Side-chain requirements for an antibody Fv against a bacterial DUF4280 domain-containing protein

A surface rich in proline, threonine, glycine and aliphatic residues offers an antibody little charge to pair with. Recognition must instead come from fitting shallow nonpolar features while satisfying the exposed peptide groups between them. This is the problem posed by the site considered here, on a bacterial DUF4280 domain-containing protein.

The target sequence is: MGSFILQFGCTILCPHGGVTNVVTTNSRVRVSGSFALLATDTYTITGCPFTTPAGSHPCVTIQWQNEAKRVKVSGNPVLLQTSIGLCKAADGVVQGTALITGVQTRVRGM

The starting Fv is: VH: DVQLQESGPGLVKPSQSLSLTCSVTGYSITSKSHDSWIRQFPGNKLEWMGYIIYEDVVYFNPSLKSRFSITRDTSKNQFFLKLNSVTTEDTATYYCTRRDKGGGGLAFWGQGTSVTVSS VL: DIQLTQTTSSLSASLGDRVTISCRASQDIFKFLNWYQQKPDGTVKLLIYYASYLQSGVPSRFTASGSGRDYSLAISNLEQEDIATYFCQQDFQYPFTFGGGTKLEIK

Residues are numbered sequentially along each chain, without an antibody numbering scheme. The site spans three stretches of the target: L13 to V19, the loop from P49 to A54, and V93 to T101, which runs from a loop into a strand. Each mutant is made from the best design so far, the incumbent, and compared with it. All structures and effects described are predictions from computational models, and none has been tested by experiment.

1. Heavy-chain G103->D is predicted to leave the hold on the target looser than that of the incumbent, here the starting design. The glycine, in CDR-H3, only grazes target H16, P49 and F50, and the mutant cannot be placed reliably on the target. A carboxylate is probably costly to accommodate beside proline and phenylalanine, although the loop may also need the flexibility of glycine. The change is dropped.

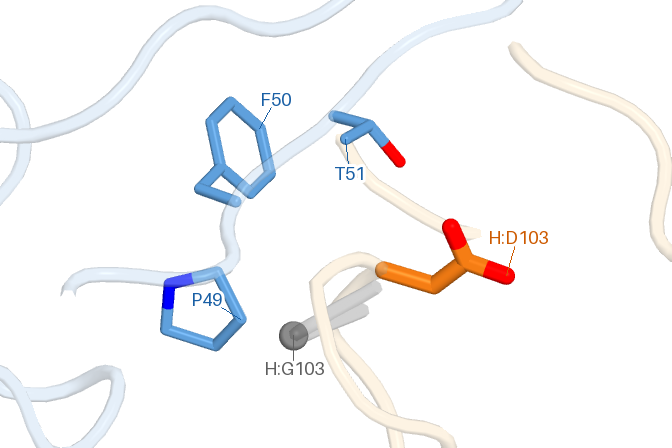
Heavy-chain G103->D is laid onto the earlier pose near target P49, F50 and T51, with the old side chain gray, the new one orange and target residues blue. These views use one predicted model apiece and draw its polar contacts as dashes; the discussion ignores those that don't recur across predictions.

2. Heavy-chain Y51->V and light-chain Y50->W are evaluated together, and the result is a far looser predicted binder than the incumbent. Heavy-chain Y51, in CDR-H2, lies at the edge of contact with target P15 and L99, while light-chain Y50, in CDR-L2, rests against target F50 and T52. No dependable binding geometry emerges for the mutant. Valine may leave a gap, or the larger indole may crowd the target loop, but the two effects cannot be separated. Both tyrosines stay.

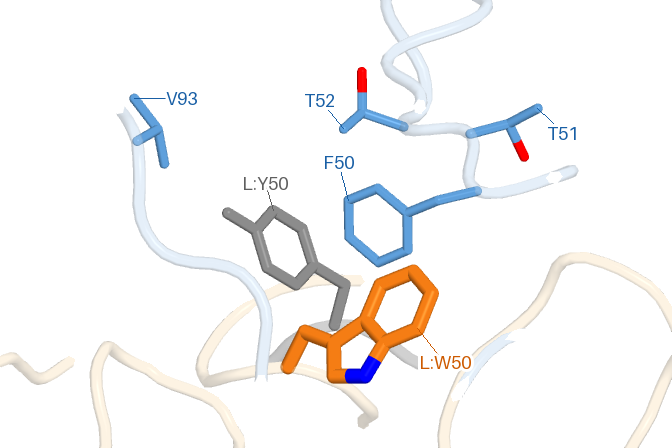
Light-chain Y50->W is shown with target F50, T51, T52 and V93.

3. The pairing of heavy-chain R99->V with light-chain Y53->N seems, in the model, to hurt greatly. The arginine, in CDR-H3, hydrogen-bonds to the backbone of target P15, and the tyrosine, in CDR-L2, covers target T52 and P53. The mutant's position on the target is uncertain. A valine side chain cannot donate that bond, and asparagine lacks a ring to lay against proline, so either loss could be responsible. Neither change is kept.

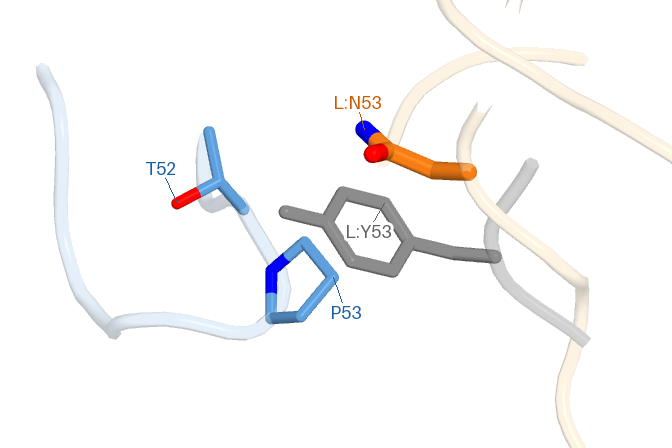
Light-chain Y53->N is shown with target T52 and P53.

4. Under heavy-chain Y54->S, interaction with the target is predicted to be favoured. This CDR-H2 tyrosine leans on target V19, whereas the serine has no persistent partner in this mutant. Elsewhere, light-chain Y94 gains a hydrogen bond to the backbone of target C14, and light-chain Q93 loses its contact with target T97. Removing the bulky ring may let the Fv settle more comfortably as a whole. The mutant becomes the incumbent.

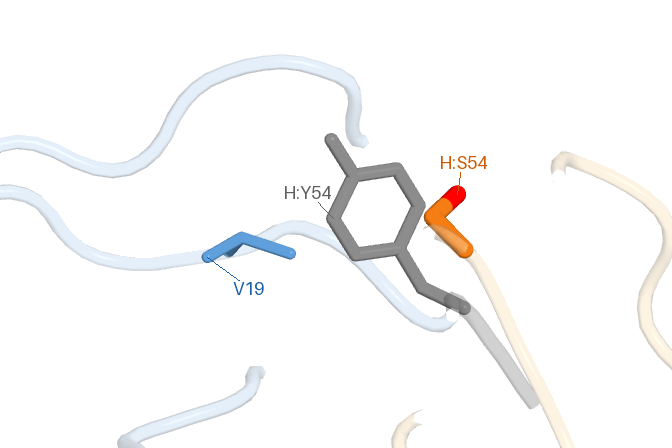
Heavy-chain Y54->S is shown with target V19.

5. The mutant carrying heavy-chain G102->F and G103->L is computed to bind much less tightly than the incumbent. Heavy-chain G102 forms a main-chain hydrogen bond with the backbone of target T51, and its neighbour skims target H16, P49 and F50. With both enlarged, no credible complex is obtained. CDR-H3 plausibly approaches the target too closely here to carry two large side chains, and the glycines remain.

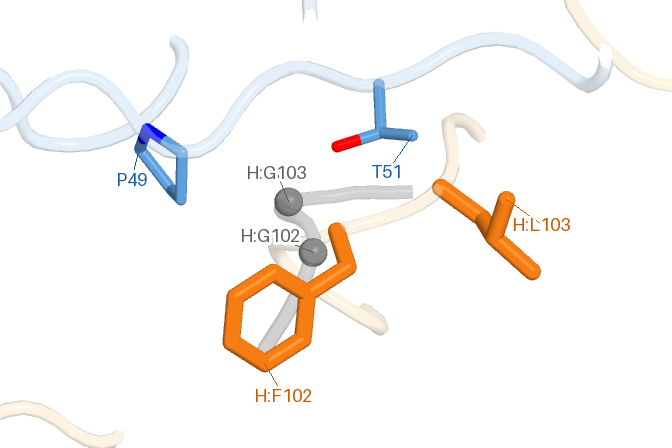
Heavy-chain G102->F and G103->L are shown with target P49 and T51.

6. Light-chain F30->Y leaves the predicted hold on the target about as it was. Either ring at this CDR-L1 position lies against target V94. The added hydroxyl apparently neither finds a useful partner nor gets in the way, and the incumbent keeps its phenylalanine.

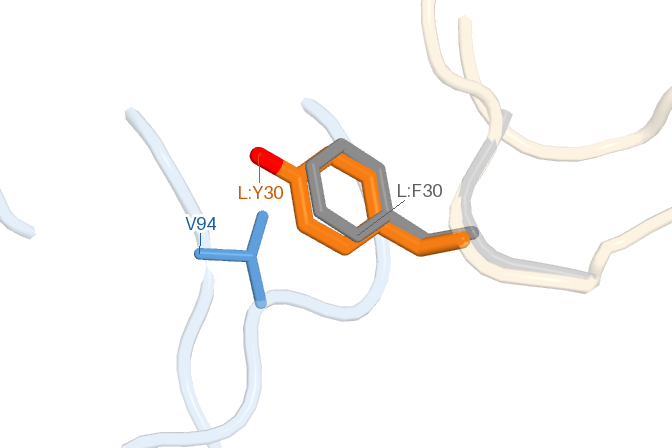
Light-chain F30->Y is shown with target V94.

7. The change under evaluation is light-chain F92->L, and it yields a much looser binder in the model. This CDR-L3 phenylalanine extends along target V94, Q95, G96 and T97, while its main chain hydrogen-bonds with that of T97. The leucine mutant has no well-defined placement. Hydrophobicity alone therefore seems insufficient, perhaps because a branched side chain cannot cover this stretch as a flat ring does. The change is discarded.

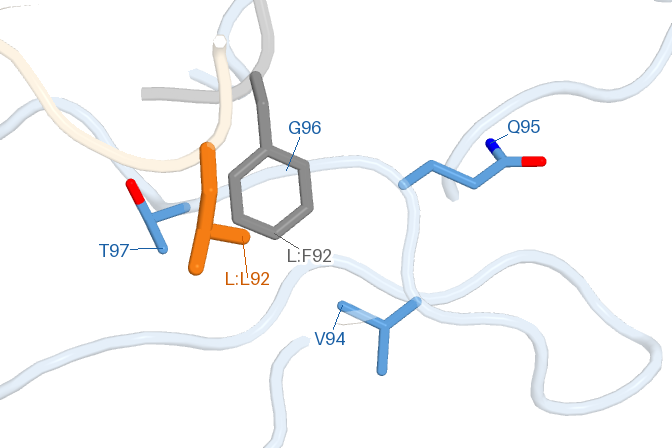
Light-chain F92->L is shown with target V94, Q95, G96 and T97.

8. The light-chain Y94->R change seems to hurt predicted binding. The tyrosine, in CDR-L3, contacts target C14, P15 and L99 and hydrogen-bonds to the backbone of the first two. Arginine still meets L99 but bonds to the backbone of target T97 and A98 instead. Heavy-chain S54 and V57 gain contacts with target G17 and L13, respectively, yet heavy-chain R99 loses its bond to target P15, and light-chain F32 and Y50 part from target H16 and T52. The new hydrogen bonds apparently fail to repay this wider disturbance, and the incumbent stands.

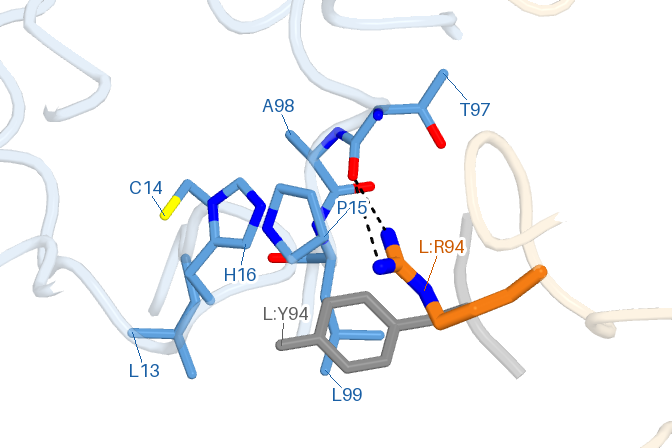
Light-chain Y94->R is shown with target L13 to H16 and T97 to L99.

9. With heavy-chain H34->N and R99->W, interaction with the target is expected to be strongly disfavoured. In CDR-H1, the histidine's faint contacts with target H16 and G17 give way to equally faint ones with target H16 and P49. Tryptophan lies against H16, but the arginine's hydrogen bond to the backbone of target P15 is gone. Trading that bond for bulk is a plausible cause, although the asparagine may contribute. Neither change is carried forward.

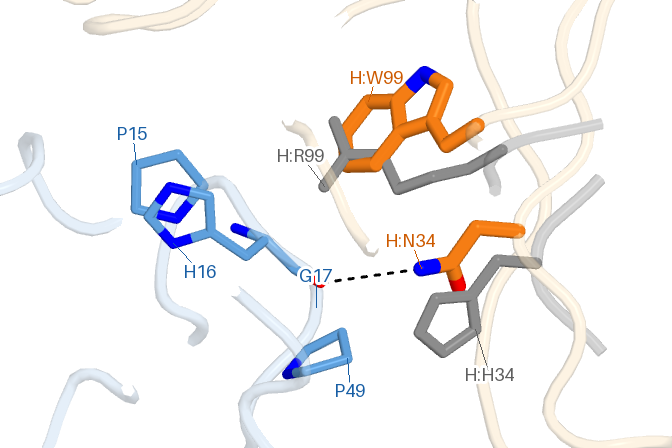
Heavy-chain R99->W and H34->N are shown with target P15, H16, G17 and P49.

10. The complex with the light-chain Y50->D and Y53->S mutant is predicted to be far less tight than the incumbent's. Together the two CDR-L2 rings cover target F50, T52 and P53, and without them the model finds no reliable arrangement. Short polar side chains presumably leave this largely nonpolar loop uncovered, and aspartate adds a charge with no evident partner. The incumbent is unchanged.

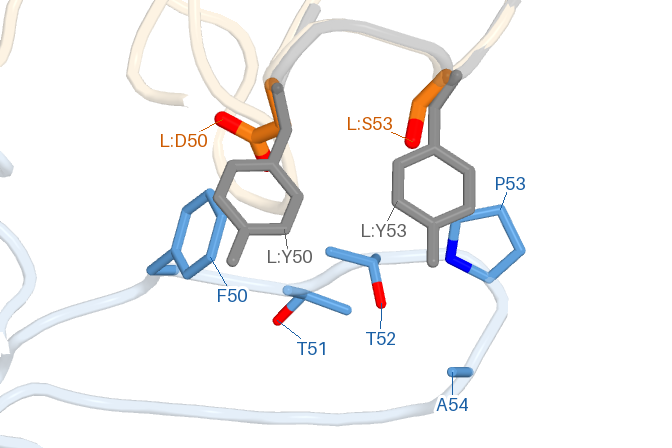
Light-chain Y53->S and Y50->D are laid onto the earlier pose beside target F50 to A54.

11. Light-chain F32->M and D91->W leave the modelled hold on the target looser. The CDR-L1 phenylalanine touches target H16, F50 and Q95, linking all three stretches of the site, whereas methionine reaches only Q95. In CDR-L3, tryptophan merely brushes target P15, as aspartate does. Among the accompanying shifts, light-chain F92 exchanges target Q95 for L86, light-chain Y50 leaves target T52, and light-chain Y94 loses its bond to target C14. Loss of the linking ring may explain the decline, though it is not tested alone. Both changes are dropped.

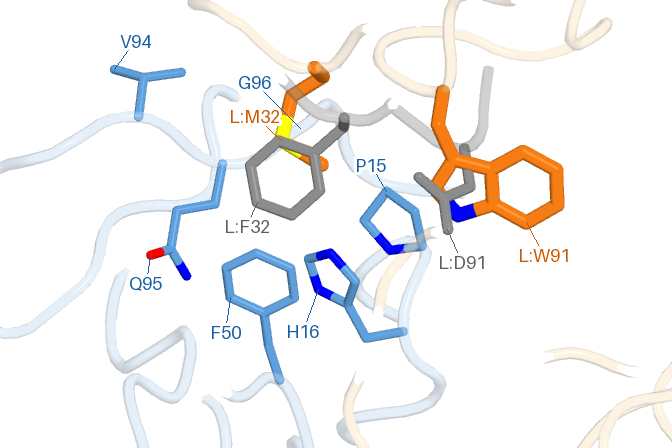
Light-chain F32->M and D91->W are shown with target P15, H16, F50 and V94 to G96.

12. Light-chain F92->Q is evaluated next, and the resulting Fv is predicted to be a far looser binder. The ring's contact with target V94 to T97 has no identifiable replacement, since the mutant's orientation is unresolved. A flexible polar amide is probably a poor substitute for a rigid nonpolar face. Phenylalanine is retained.

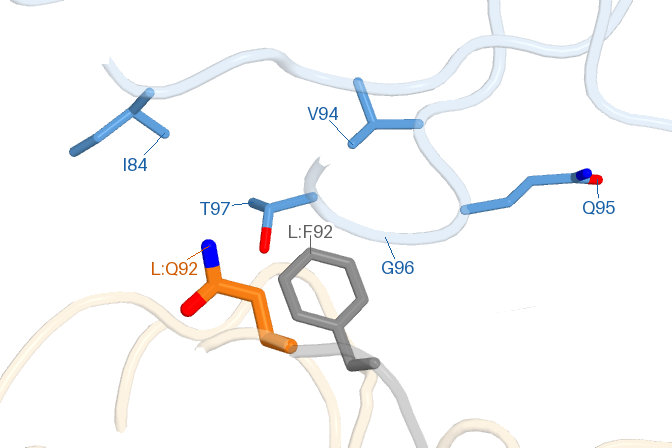
Light-chain F92->Q is shown with target I84 and V94 to T97.

13. Combining heavy-chain G102->V with light-chain F30->L seems to hurt computed binding severely. Locally little is lost, as the valine backbone still hydrogen-bonds to target T51 and leucine still meets target V94. Farther away, heavy-chain Y51 replaces heavy-chain R99 in bonding to the backbone of target P15, and light-chain F32 loses target H16. A branched residue may distort CDR-H3, but the contacts do not fully explain so large a decline, and the leucine may share in it. The incumbent stands.

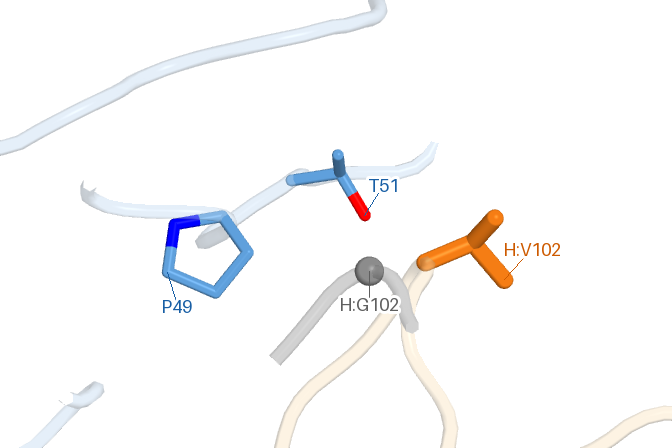
Heavy-chain G102->V is shown with target P49 and T51.

14. Under light-chain Y94->W, interaction with the target is computed to be favoured. The tyrosine's hydrogen bonds to the backbone of target C14 and P15 disappear, and the indole makes only glancing contact with target T97 and L99. Meanwhile heavy-chain Y59, in CDR-H2, gains contact with target L13 and T101. The benefit thus appears indirect, possibly arising from a closer fit of the heavy chain against the target strands. This mutant, which also carries heavy-chain S54, becomes the incumbent.

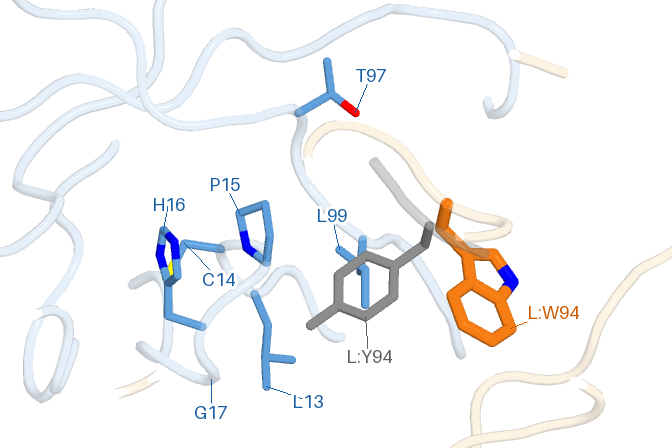
Light-chain Y94->W is shown with target L13 to G17, T97 and L99.

15. The heavy-chain E55->N mutant is predicted to bind less tightly than the incumbent. Neither residue at this CDR-H2 position has a lasting contact with the target, and the only difference noted is that heavy-chain V57 now reaches target T11. The contacts do not explain the result, and glutamate is kept.

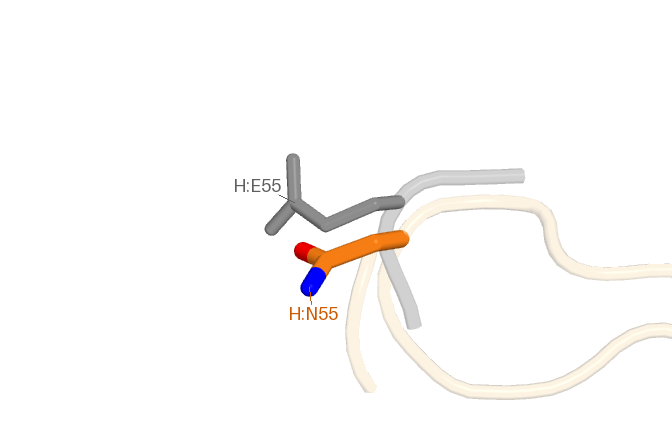
Heavy-chain E55->N is shown with no target residue close enough to be drawn.

16. Light-chain F92->Y is expected to leave the hold on the target much looser. Tyrosine preserves the ring that lies along target V94 to T97, yet no trustworthy complex results. The hydroxyl may lack room or be buried without a partner. Taken with the leucine and glutamine mutants, this suggests a need for both the shape and the nonpolar tip of phenylalanine, which stays.

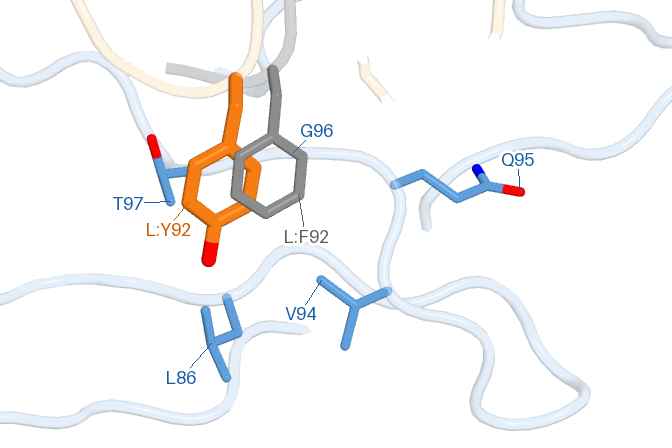
Light-chain F92->Y is shown with target L86 and V94 to T97.

17. Heavy-chain Y59->F and light-chain W94->L are evaluated together, and the result is a tighter predicted binder than the incumbent. Phenylalanine gives up the tyrosine's hydrogen bond to the backbone of target L99, but keeps contact with target L13, L99 and T101 and adds I100. Leucine settles against target L99, which tryptophan only skims. Heavy-chain H34 now rests on target H16 and bonds to its backbone, and heavy-chain Y51 bonds to the backbone of target P15. The nonpolar pair probably fits this aliphatic patch better, although neither change can be credited alone. Both are kept.

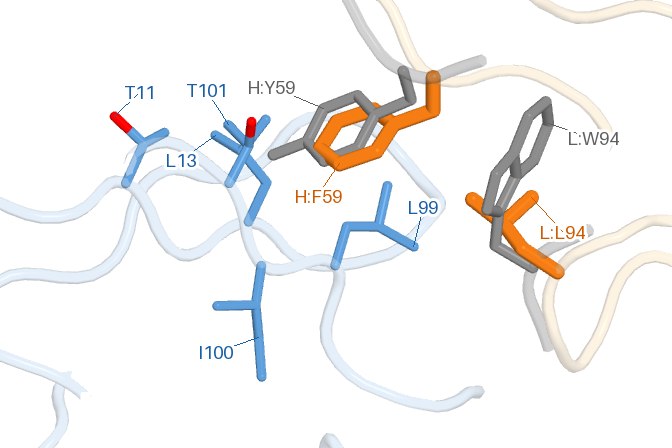
Heavy-chain Y59->F and light-chain W94->L are shown with target T11, L13, L99, I100 and T101.

The best design overall is this last mutant, which differs from the start by heavy-chain Y54->S, heavy-chain Y59->F and light-chain Y94->L. It is predicted to bind far better than the starting Fv, and its interface is modelled with confidence.

Its sequence is: VH: DVQLQESGPGLVKPSQSLSLTCSVTGYSITSKSHDSWIRQFPGNKLEWMGYIISEDVVFFNPSLKSRFSITRDTSKNQFFLKLNSVTTEDTATYYCTRRDKGGGGLAFWGQGTSVTVSS VL: DIQLTQTTSSLSASLGDRVTISCRASQDIFKFLNWYQQKPDGTVKLLIYYASYLQSGVPSRFTASGSGRDYSLAISNLEQEDIATYFCQQDFQLPFTFGGGTKLEIK

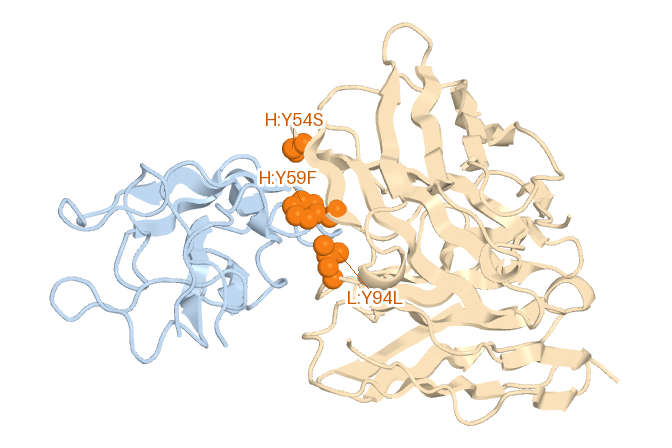
The whole final complex is shown with the target pale blue, the binder pale orange and the side chains that differ from the start as orange spheres.

The predictions favour a binder that lays light-chain aromatic rings over the target loops. The clearest requirement is light-chain F92 along target V94 to T97, where leucine, glutamine and even tyrosine are each strongly disfavoured. Light-chain F32 links target H16, F50 and Q95, and light-chain Y50 and Y53 cover target F50, T52 and P53. These rings also appear worth keeping, though the evidence comes from paired changes. Light-chain position 30 accepts either phenylalanine or tyrosine against target V94.

On the strands around target L13 and L99, the predictions favour nonpolar side chains, namely heavy-chain I53, V57 and F59 and light-chain L94, and they disfavour arginine at the last of these. The exposed backbone of target P15 to G17 takes hydrogen bonds from heavy-chain R99, Y51, H34 and S54, with the small serine preferred to tyrosine. Heavy-chain G102 and G103 are best left free of bulk and charge where CDR-H3 meets target P49 to T51, and heavy-chain E55 is preferred to asparagine despite making no steady contact.